# Fitting a nanobody to a bacterial HTH cro/C1-type domain-containing protein

The surface covered by this nanobody lay across helices and neighbouring loops of a bacterial HTH cro/C1-type domain-containing protein. It combined a group of aliphatic and aromatic side chains, an acidic stretch of helix, and a loop carrying an arginine.

Target sequence: MIMFKNGMRPVHPGEILREDYLVPLELSANALARRLHVPAPRINDIVRERRGISADTAMRLARYFGGDARSWLDLQAAYDLRVAEIENLRRIEREITPAAA

Starting nanobody sequence: EVQLLESGGGEVQPGGSLRLSCAASGFPISMSVMSWYRQAPGKQREWVSVILPLGLTKYAESVKGRFTISRDNAKNTLYLQMSSLRAEDTAVYYCAKSEKLTLKKALANIAYWGQGTLVTVKP

Structure prediction before any mutation:
């Protein structure tokens, strides 16, 4: 379970892809896109943290780098939830009453 | 609360093997950078190995080829399989968790340590 309190900053999966895979391998986003058989803007936008990891991208990354697609998707979900909390939590709490017994 | 509990240490002859375990609670290890460190008597604590959330592993040169880091995400447990042990591997081994998710940031920012488990390799 991920803790969203106490200064946990959202980490976009693109930062992980860039810093732990592409930079050490000296592999450009364009080159990765070619190896994954996807349009270059898809990978470039992920690396720039402007696009999330879709299931299709997760499966291709897992095939190429190893591991499993679920891990990429779990990281994406954690990012999306944290961003939504920062942007919307107070409004959601105000608008919705919990279902009580 | 985050808790890390190491086990599996003990005495072993040179060339022997041990598997260390680190039972983690309060967070999913599958979504964390988890690492092993060790501290020999009178020495500074040194990095041994790391596993990243996506499964990438790295090792200190002194243990590469002899130690294997792994995890069981269902049991929330980190492992260090040690083989071909040498006298210089004698140390207290610590499990560590970072709040950061990329390798460089995580190793610079260890947030939680276990209590350690002693490994002694007899001369």
């Amino acid at each position: 379970m991920i803790m969203f309190k106490n200064g946990m900053r959202p980490v976009h999966p693109g930062e992980i892809l860039r810093e732990d895979y592409l930079v050490p391998l000296e592999l450009s986003a364009n080159a990765l896109a070619r190896r994954l058989h996807v349009p270059a803007p898809r990978i470039n936008d992920i690396v720039r943290e402007r696009r999330g990891i879709s299931a299709d991208t997760a499966m291709r990354l897992a095939r190429y780098f190893g591991g499993d697609a679920r891990s990429w998707l779990d990281l994406q979900a954690a990012y999306d939830l944290r961003v939504a909390e920062i942007e919307n939590l107070r409004r959601i709490e105000r608008e919705i009453t919990p279902a009580a017994a | 609360e985050v808790q890390l509990l190491e086990s599996g240490g003990g005495e072993v002859q040179p060339g022997g093997s041990l598997r260390l375990s680190c039972a983690a609670s309060g967070f999913p290890i599958s979504m964390s950078v988890m690492s092993w460190y060790r501290q020999a008597p009178g020495k500074q604590r040194e990095w041994v190995s790391v596993i990243l959330p996506l499964g990438l592993t790295k090792y200190a040169e002194s243990v590469k080829g002899r130690f294997t880091i792994s995890r069981d995400n269902a049991k929330n447990t980190l492992y260090l399989q040690m083989s071909s042990l040498r006298a210089e591997d004698t140390a207290v081994y610590y499990c560590a968790k970072s709040e950061k998710l990329t390798l460089k940031k995580a190793l610079a920012n260890i947030a939680y340590w276990g209590q350690g488990t002693l490994v002694t390799v007899k001369p």

Residues are numbered sequentially along each chain, without an antibody numbering scheme. All structures and outcomes here were predicted by computation, and none was tested experimentally.

In the starting model, M31 in the binder's CDR1 lay against target D74 and L75. In CDR2, L52 met target D20, P53 met target L75, and L54 sat among target Y21, S71, W72 and L75. In CDR3, L101 touched target V11, T102 rested on target E15, I16 and E19, the L103 backbone hydrogen-bonded to target D20, and K105 formed a salt bridge with target E15. Each candidate was built on and compared with the baseline, the best design up to that point.

## 1. M31F and K105Y

The change was M31F with K105Y, and the binder's predicted hold on the target became far looser. Binder M31 had rested on target D74 and L75, while K105 had paired with target E15. The candidate could not be placed reliably, so its contacts were unknown. A rigid ring in place of flexible methionine, the missing positive charge, or both may have been responsible.

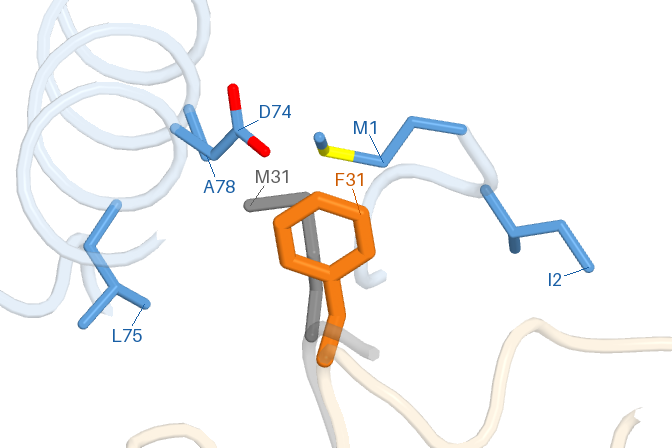
M31F near target D74, L75 and A78, with the old side chain in gray, the new one in orange and target residues in blue. The close-ups each come from a single predicted structure, whose polar contacts are dashed; the discussion ignores those that don't recur across predictions.

## 2. L56W and E99F

L56W and E99F rendered the nanobody a much less potent binder in the prediction. L56 in CDR2 had only grazed target D20 and Y21, as E99 in CDR3 had grazed target M8. No dependable binding arrangement emerged, perhaps because these marginal positions lacked room for large aromatic rings. The starting design remained the baseline.

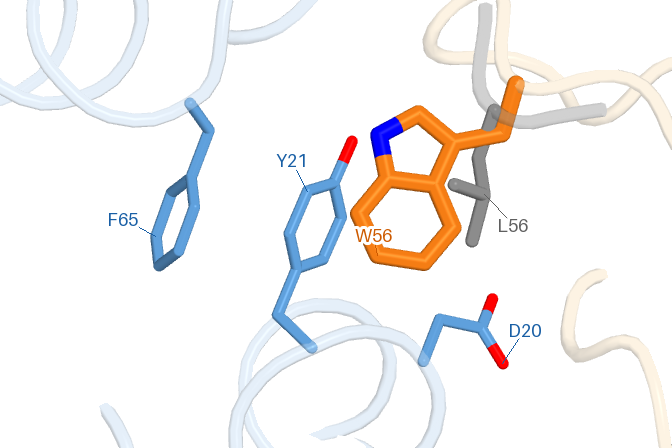
L56W beside target D20, Y21 and F65.

## 3. F27V and K100Q

When the binder took on F27V and K100Q, the result was a large improvement in predicted binding. Position 27 in CDR1 made no lasting target contact with either side chain. K100 in CDR3 had made none either, but Q100 lay against target N6 and hydrogen-bonded to target R9. Binder L101 also reached target I16 and T102 reached target D20, although K105 came close to the like charge of target R9.

Replacing a positive side chain with a neutral amide near an arginine was a plausible source of the gain, but neither substitution was tested alone. Both entered the baseline.

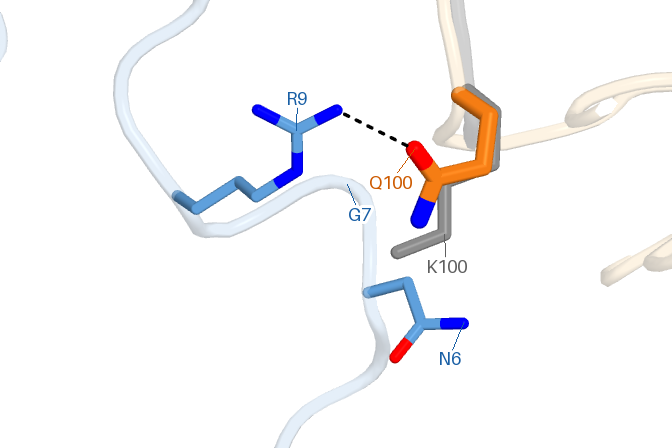
K100Q beside target N6, G7 and R9.

## 4. L52N

With L52N, computed binding improved over the baseline. This CDR2 leucine had been making only slight contact with target D20, whereas asparagine formed a hydrogen bond to it. Binder P53 settled against target L75, and L56 against target D20 and Y21. Meanwhile, Q100 lost its hydrogen bond to target R9, and T102 its contact with target D20.

A small hydrogen-bond donor probably suited the carboxylate better than a hydrocarbon did, and may have let CDR2 sit closer. The substitution was carried forward.

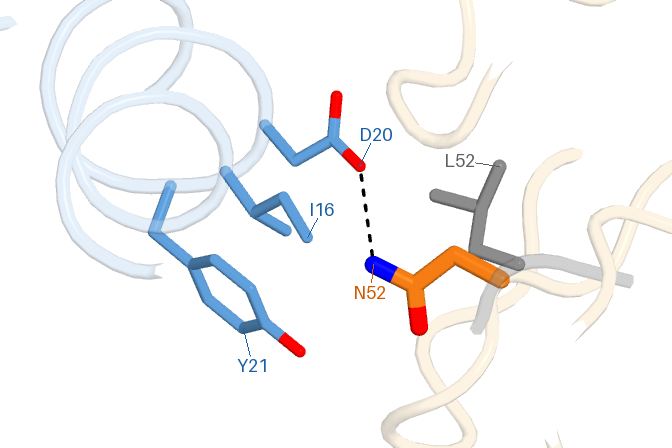
L52N beside target I16, D20 and Y21.

## 5. Q100R and T102S

The substitutions were Q100R and T102S, both in CDR3, and the modelled hold was far looser. Binder Q100 had rested on target N6, but arginine merely brushed target V11. T102 had covered target E15, I16 and E19, while serine, lacking its methyl group, retained only E19. Returning a positive charge to the neighbourhood of target R9 may have been costly, although the contacts showed no direct repulsion. Neither was kept.

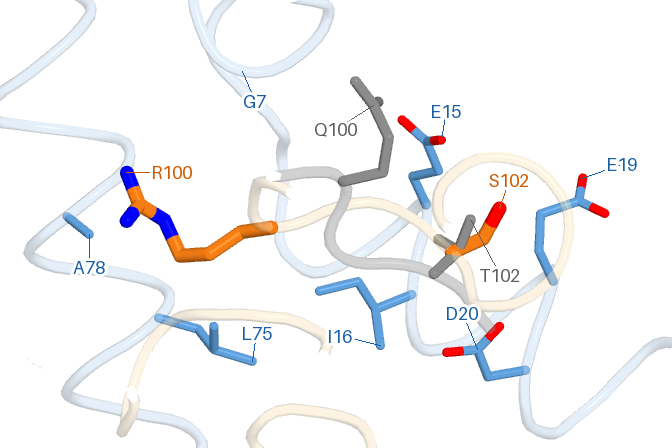
T102S and Q100R with target G7, E15, I16, E19 and D20.

## 6. E99R and T102S

E99R and T102S left the binder's predicted potency about the same. E99 had skimmed target G7, and its replacement lay against target M8. Binder S102 again gave up target E15 and I16, but added a hydrogen bond to E19. Q100 regained its hydrogen bond to target R9, and K105 formed a salt bridge with target E19. These gains may have balanced the lost packing, and the baseline stood.

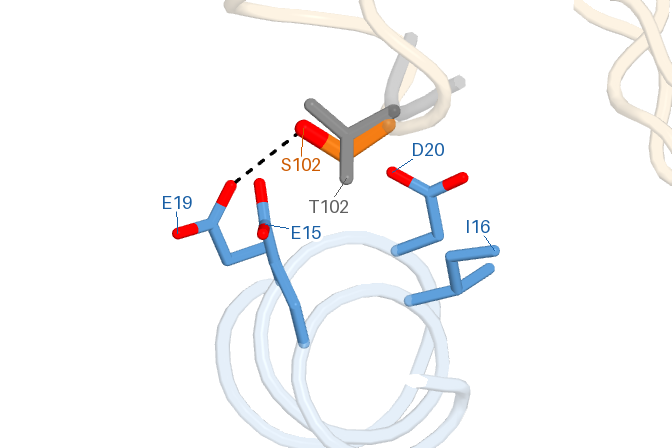
T102S beside target E15, I16, E19 and D20.

## 7. N52D and E99R

Giving the binder N52D and E99R resulted in a large predicted loss of binding. Aspartate at position 52 still touched target D20, but set a negative charge where a hydrogen-bond donor had been. R99 found no stable partner, and binder K105 lost its salt bridge to target E15. New contacts from M31 to target A78 and from L54 to target I16 did not compensate. Since E99R had been tolerated in candidate 6, repulsion between the aspartates was the likelier cause.

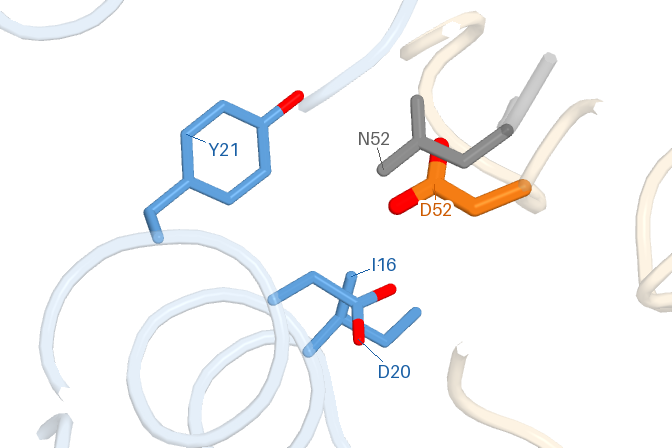
N52D beside target I16, D20 and Y21.

## 8. P28D and T102S

With P28D and T102S, computed binding held roughly steady against the baseline. Neither proline nor aspartate at CDR1 position 28 engaged the target consistently. Binder S102 kept only target E19, and Q100 recovered its hydrogen bond to target R9. The pair was not adopted, but another neutral result with serine suggested that Q100R had been the main liability in candidate 5.

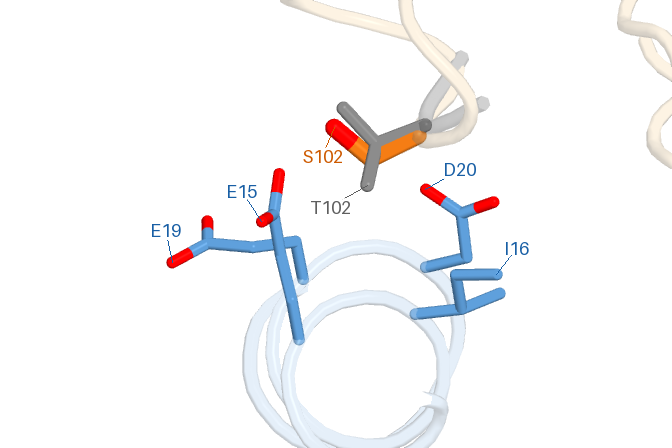
T102S with target E15, I16, E19 and D20.

## 9. L54Y and L56G

When L54Y and L56G were introduced into CDR2, predicted binding was greatly weakened. Binder L54 had nestled among target Y21, S71, W72 and L75, and L56 had covered target D20 and Y21. The candidate's position on the target was uncertain. Tyrosine may have been too long for the leucine's site, while glycine removed a packing side chain and could have loosened the loop.

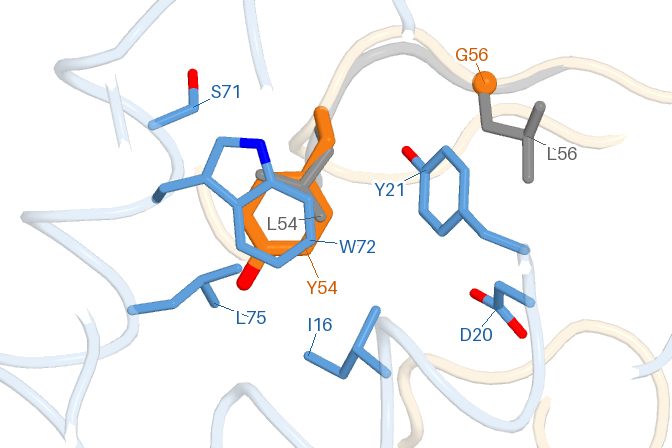
L54Y and L56G, laid onto the earlier design's pose, with target D20, Y21, S71, W72 and L75.

## 10. M31I and L54F

The change was M31I with L54F, and its expected effect was a much looser hold. Binder I31 preserved the contacts with target D74 and L75. F54 retained all of leucine's partners and added target I16, but N52 lost its hydrogen bond to target D20. The contacts did not readily explain so large a decline; a poorer fit of either new shape was possible.

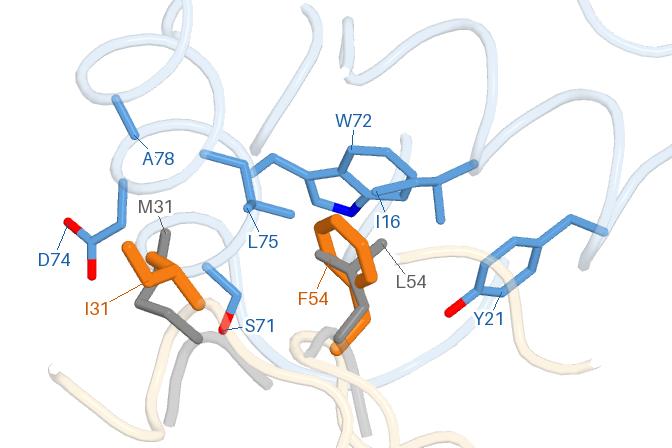
L54F and M31I among target I16, Y21, W72, D74 and L75.

## 11. N52R

N52R rendered the binder far less potent in the model. Arginine replaced the hydrogen bond to target D20 with a salt bridge, yet binder L56 and L103 both lost their packing against that same aspartate. The long side chain may have crowded its neighbours away. Complementary charge alone was therefore insufficient at this position.

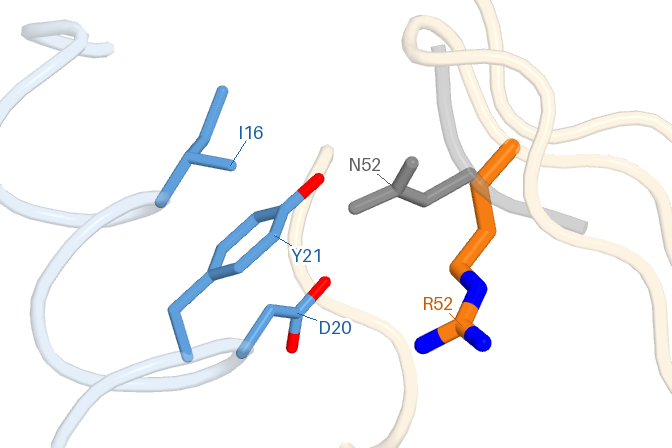
N52R beside target I16, D20 and Y21.

## 12. L54W and T102K

When the binder took on L54W and T102K, the result was a large loss of computed binding. W54 exchanged target Y21 for I16 and hydrogen-bonded to the backbone of target S71. K102 left target I16 and formed salt bridges with target E15 and E19, but approached the positive R9.

The nanobody shifted: M31 and P53 left target L75, the P53 backbone bonded to target S71, and N52 switched from target D20 to Y21. The larger side chains seemed to gain polar bonds at the expense of the original fit.

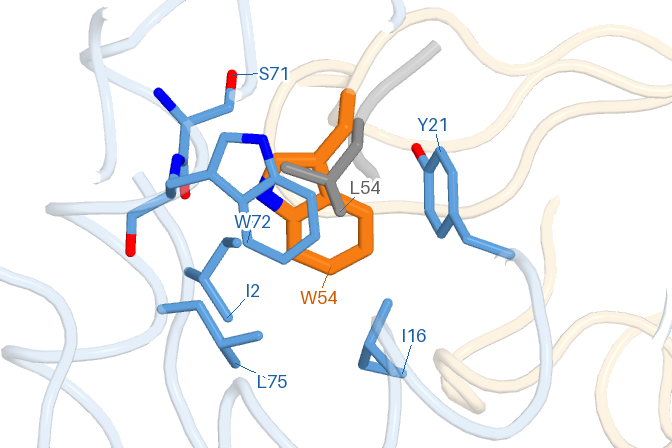
L54W among target I16, Y21, S71, W72 and L75.

## 13. L54Y and Q100S

With L54Y and Q100S, predicted binding deteriorated sharply against the baseline. The substitutions replaced the leucine seated by target Y21, W72 and L75 and shortened the side chain that had reached target N6. No trustworthy arrangement was obtained. The resemblance to candidate 9 cast suspicion on the shared tyrosine without isolating it.

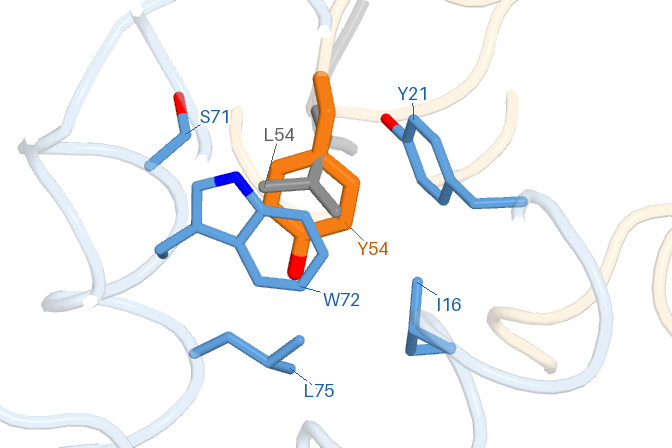
L54Y with target I16, Y21, S71, W72 and L75.

## 14. L54W and L101V

When L54W and L101V were introduced, modelled binding was greatly weakened. Binder W54 left target Y21 and W72 to lie against M8, V11, I16 and L75, with its backbone bonded to target S71. The shorter V101 in CDR3 kept target V11 but lost I16.

The binder moved again. M31 traded target D74 and L75 for M8, L56 reached target S71 and W72, and N52 lost its bond to target D20. Both tryptophan candidates had shifted, suggesting that the ring did not fit the leucine's place.

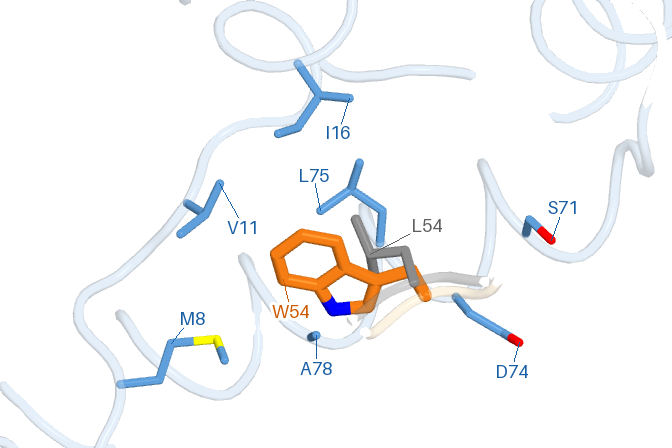
L54W, with the old binder laid onto the new pose, near target M8, V11, I16, S71 and L75.

## 15. P53Q and K105Y

The substitutions were P53Q and K105Y, and the predicted hold was looser. Glutamine in CDR2 maintained proline's contact with target L75. Tyrosine in CDR3 only grazed target R9 and E15, removing both the like-charge approach to the former and the salt bridge to the latter. That bridge may have outweighed the repulsion, although losing proline's rigidity could also have mattered.

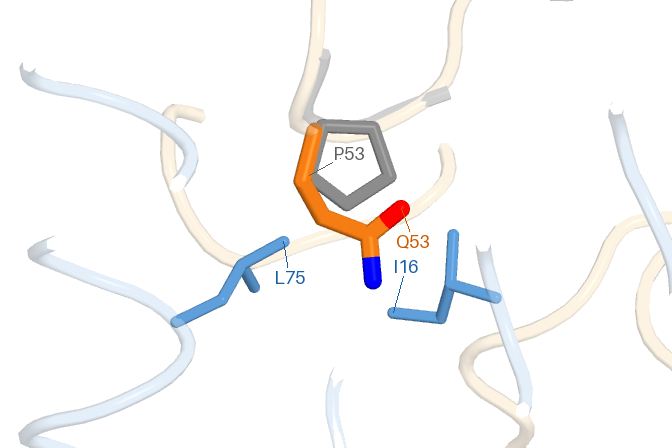
P53Q beside target I16 and L75.

## 16. L54K and L56N

L54K and L56N rendered the nanobody a far less potent binder by prediction. Both CDR2 leucines had touched target Y21, with L54 also meeting target W72 and L75, and their replacements yielded no reliable complex. Burying a charged amine among nonpolar groups is generally costly, and asparagine probably offered poorer cover for the target's aromatic ring.

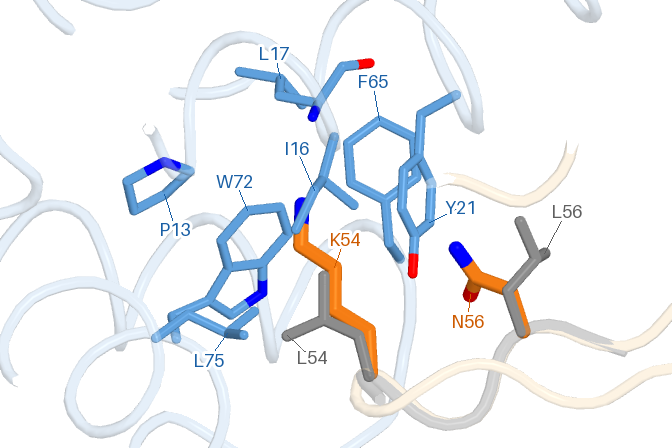
L54K and L56N, laid onto the earlier design's pose, near target I16, Y21, W72 and L75.

## 17. L54Y and L103R

Giving the binder L54Y and L103R produced a large loss of expected binding. L103 in CDR3 had both pressed against target D20 and hydrogen-bonded to it through the backbone. Whether arginine could pair with that aspartate was unknown because, like every candidate with tyrosine at position 54, this one could not be positioned with confidence.

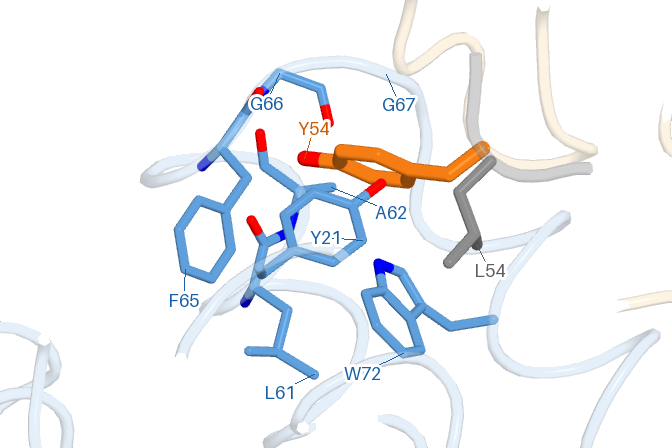
L54Y, laid onto the earlier design's pose, near target Y21, F65, G67 and W72.

## 18. N52V and L103V

With N52V and L103V, computed binding fell far below the baseline. Binder V103 preserved both the packing and the backbone hydrogen bond to target D20. V52, with no side-chain donor, scarcely reached that aspartate, and L56 lost target Y21. Renewed contacts from Q100 to target R9 and from T102 to target D20 did not offset this. The losses pointed toward position 52, although L103V could not be cleared.

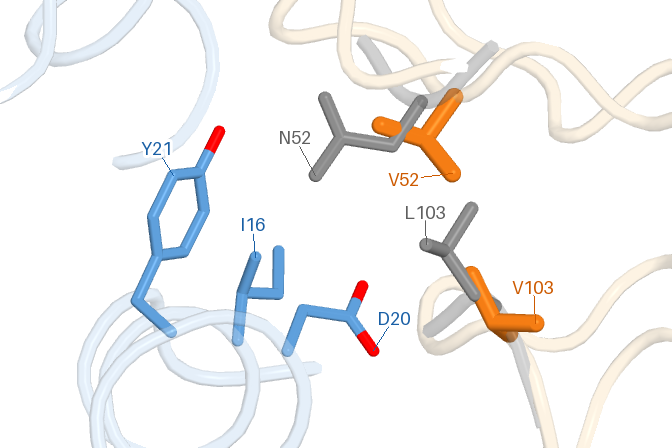
L103V and N52V beside target I16, D20 and Y21.

## 19. V27F and Q100D

When V27F and Q100D were introduced into the baseline, still that of candidate 4, predicted binding improved. The restored phenylalanine in CDR1 lightly touched target F4. At binder position 100, contact with target N6 gave way to a salt bridge with target R9. This charge pairing was the more plausible source of the gain, though it was not isolated. N52 lost its hydrogen bond to target D20, so that bond was apparently dispensable here. Both substitutions were retained.

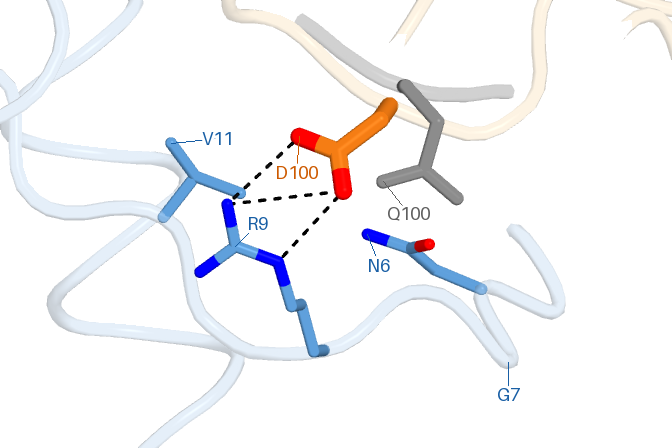
Q100D beside target N6, G7, R9 and V11.

## The resulting design

Candidate 19 was the best overall, with a confidently modelled interface and far better predicted binding than the start. Because position 27 had reverted, its net substitutions were L52N and K100D.

Final sequence: EVQLLESGGGEVQPGGSLRLSCAASGFPISMSVMSWYRQAPGKQREWVSVINPLGLTKYAESVKGRFTISRDNAKNTLYLQMSSLRAEDTAVYYCAKSEDLTLKKALANIAYWGQGTLVTVKP

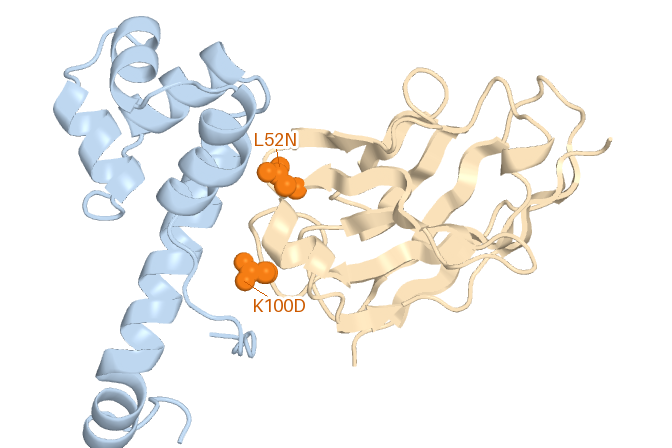
The whole final complex, with the target in pale blue, the binder in pale orange and side chains that differ from the start as orange spheres.

## What this target wants from a binder

The predictions favored leucine at binder position 54, seated among target Y21, S71, W72 and L75. Every candidate with an aromatic residue or lysine there fared far worse, although each carried a second substitution. Binder M31, P53, L56 and L101 extended the nonpolar packing, and P28 met target F4 in the final model.

At the charged parts of the surface, the predictions favored a small neutral amide at binder position 52, beside target D20, and aspartate at position 100, facing target R9. The best design also kept K105 paired with target E15 and the L103 backbone bonded to target D20. Position 102 appeared to suit a small hydroxyl-bearing residue, with threonine retained and serine tolerated in some combinations.

The predictions argued against arginine at binder position 52 and, less directly, against aspartate or valine there, positive charge at 100, tyrosine at 105 and added bulk at 54. Extra contacts, even salt bridges, brought no predicted benefit when the surrounding packing was displaced.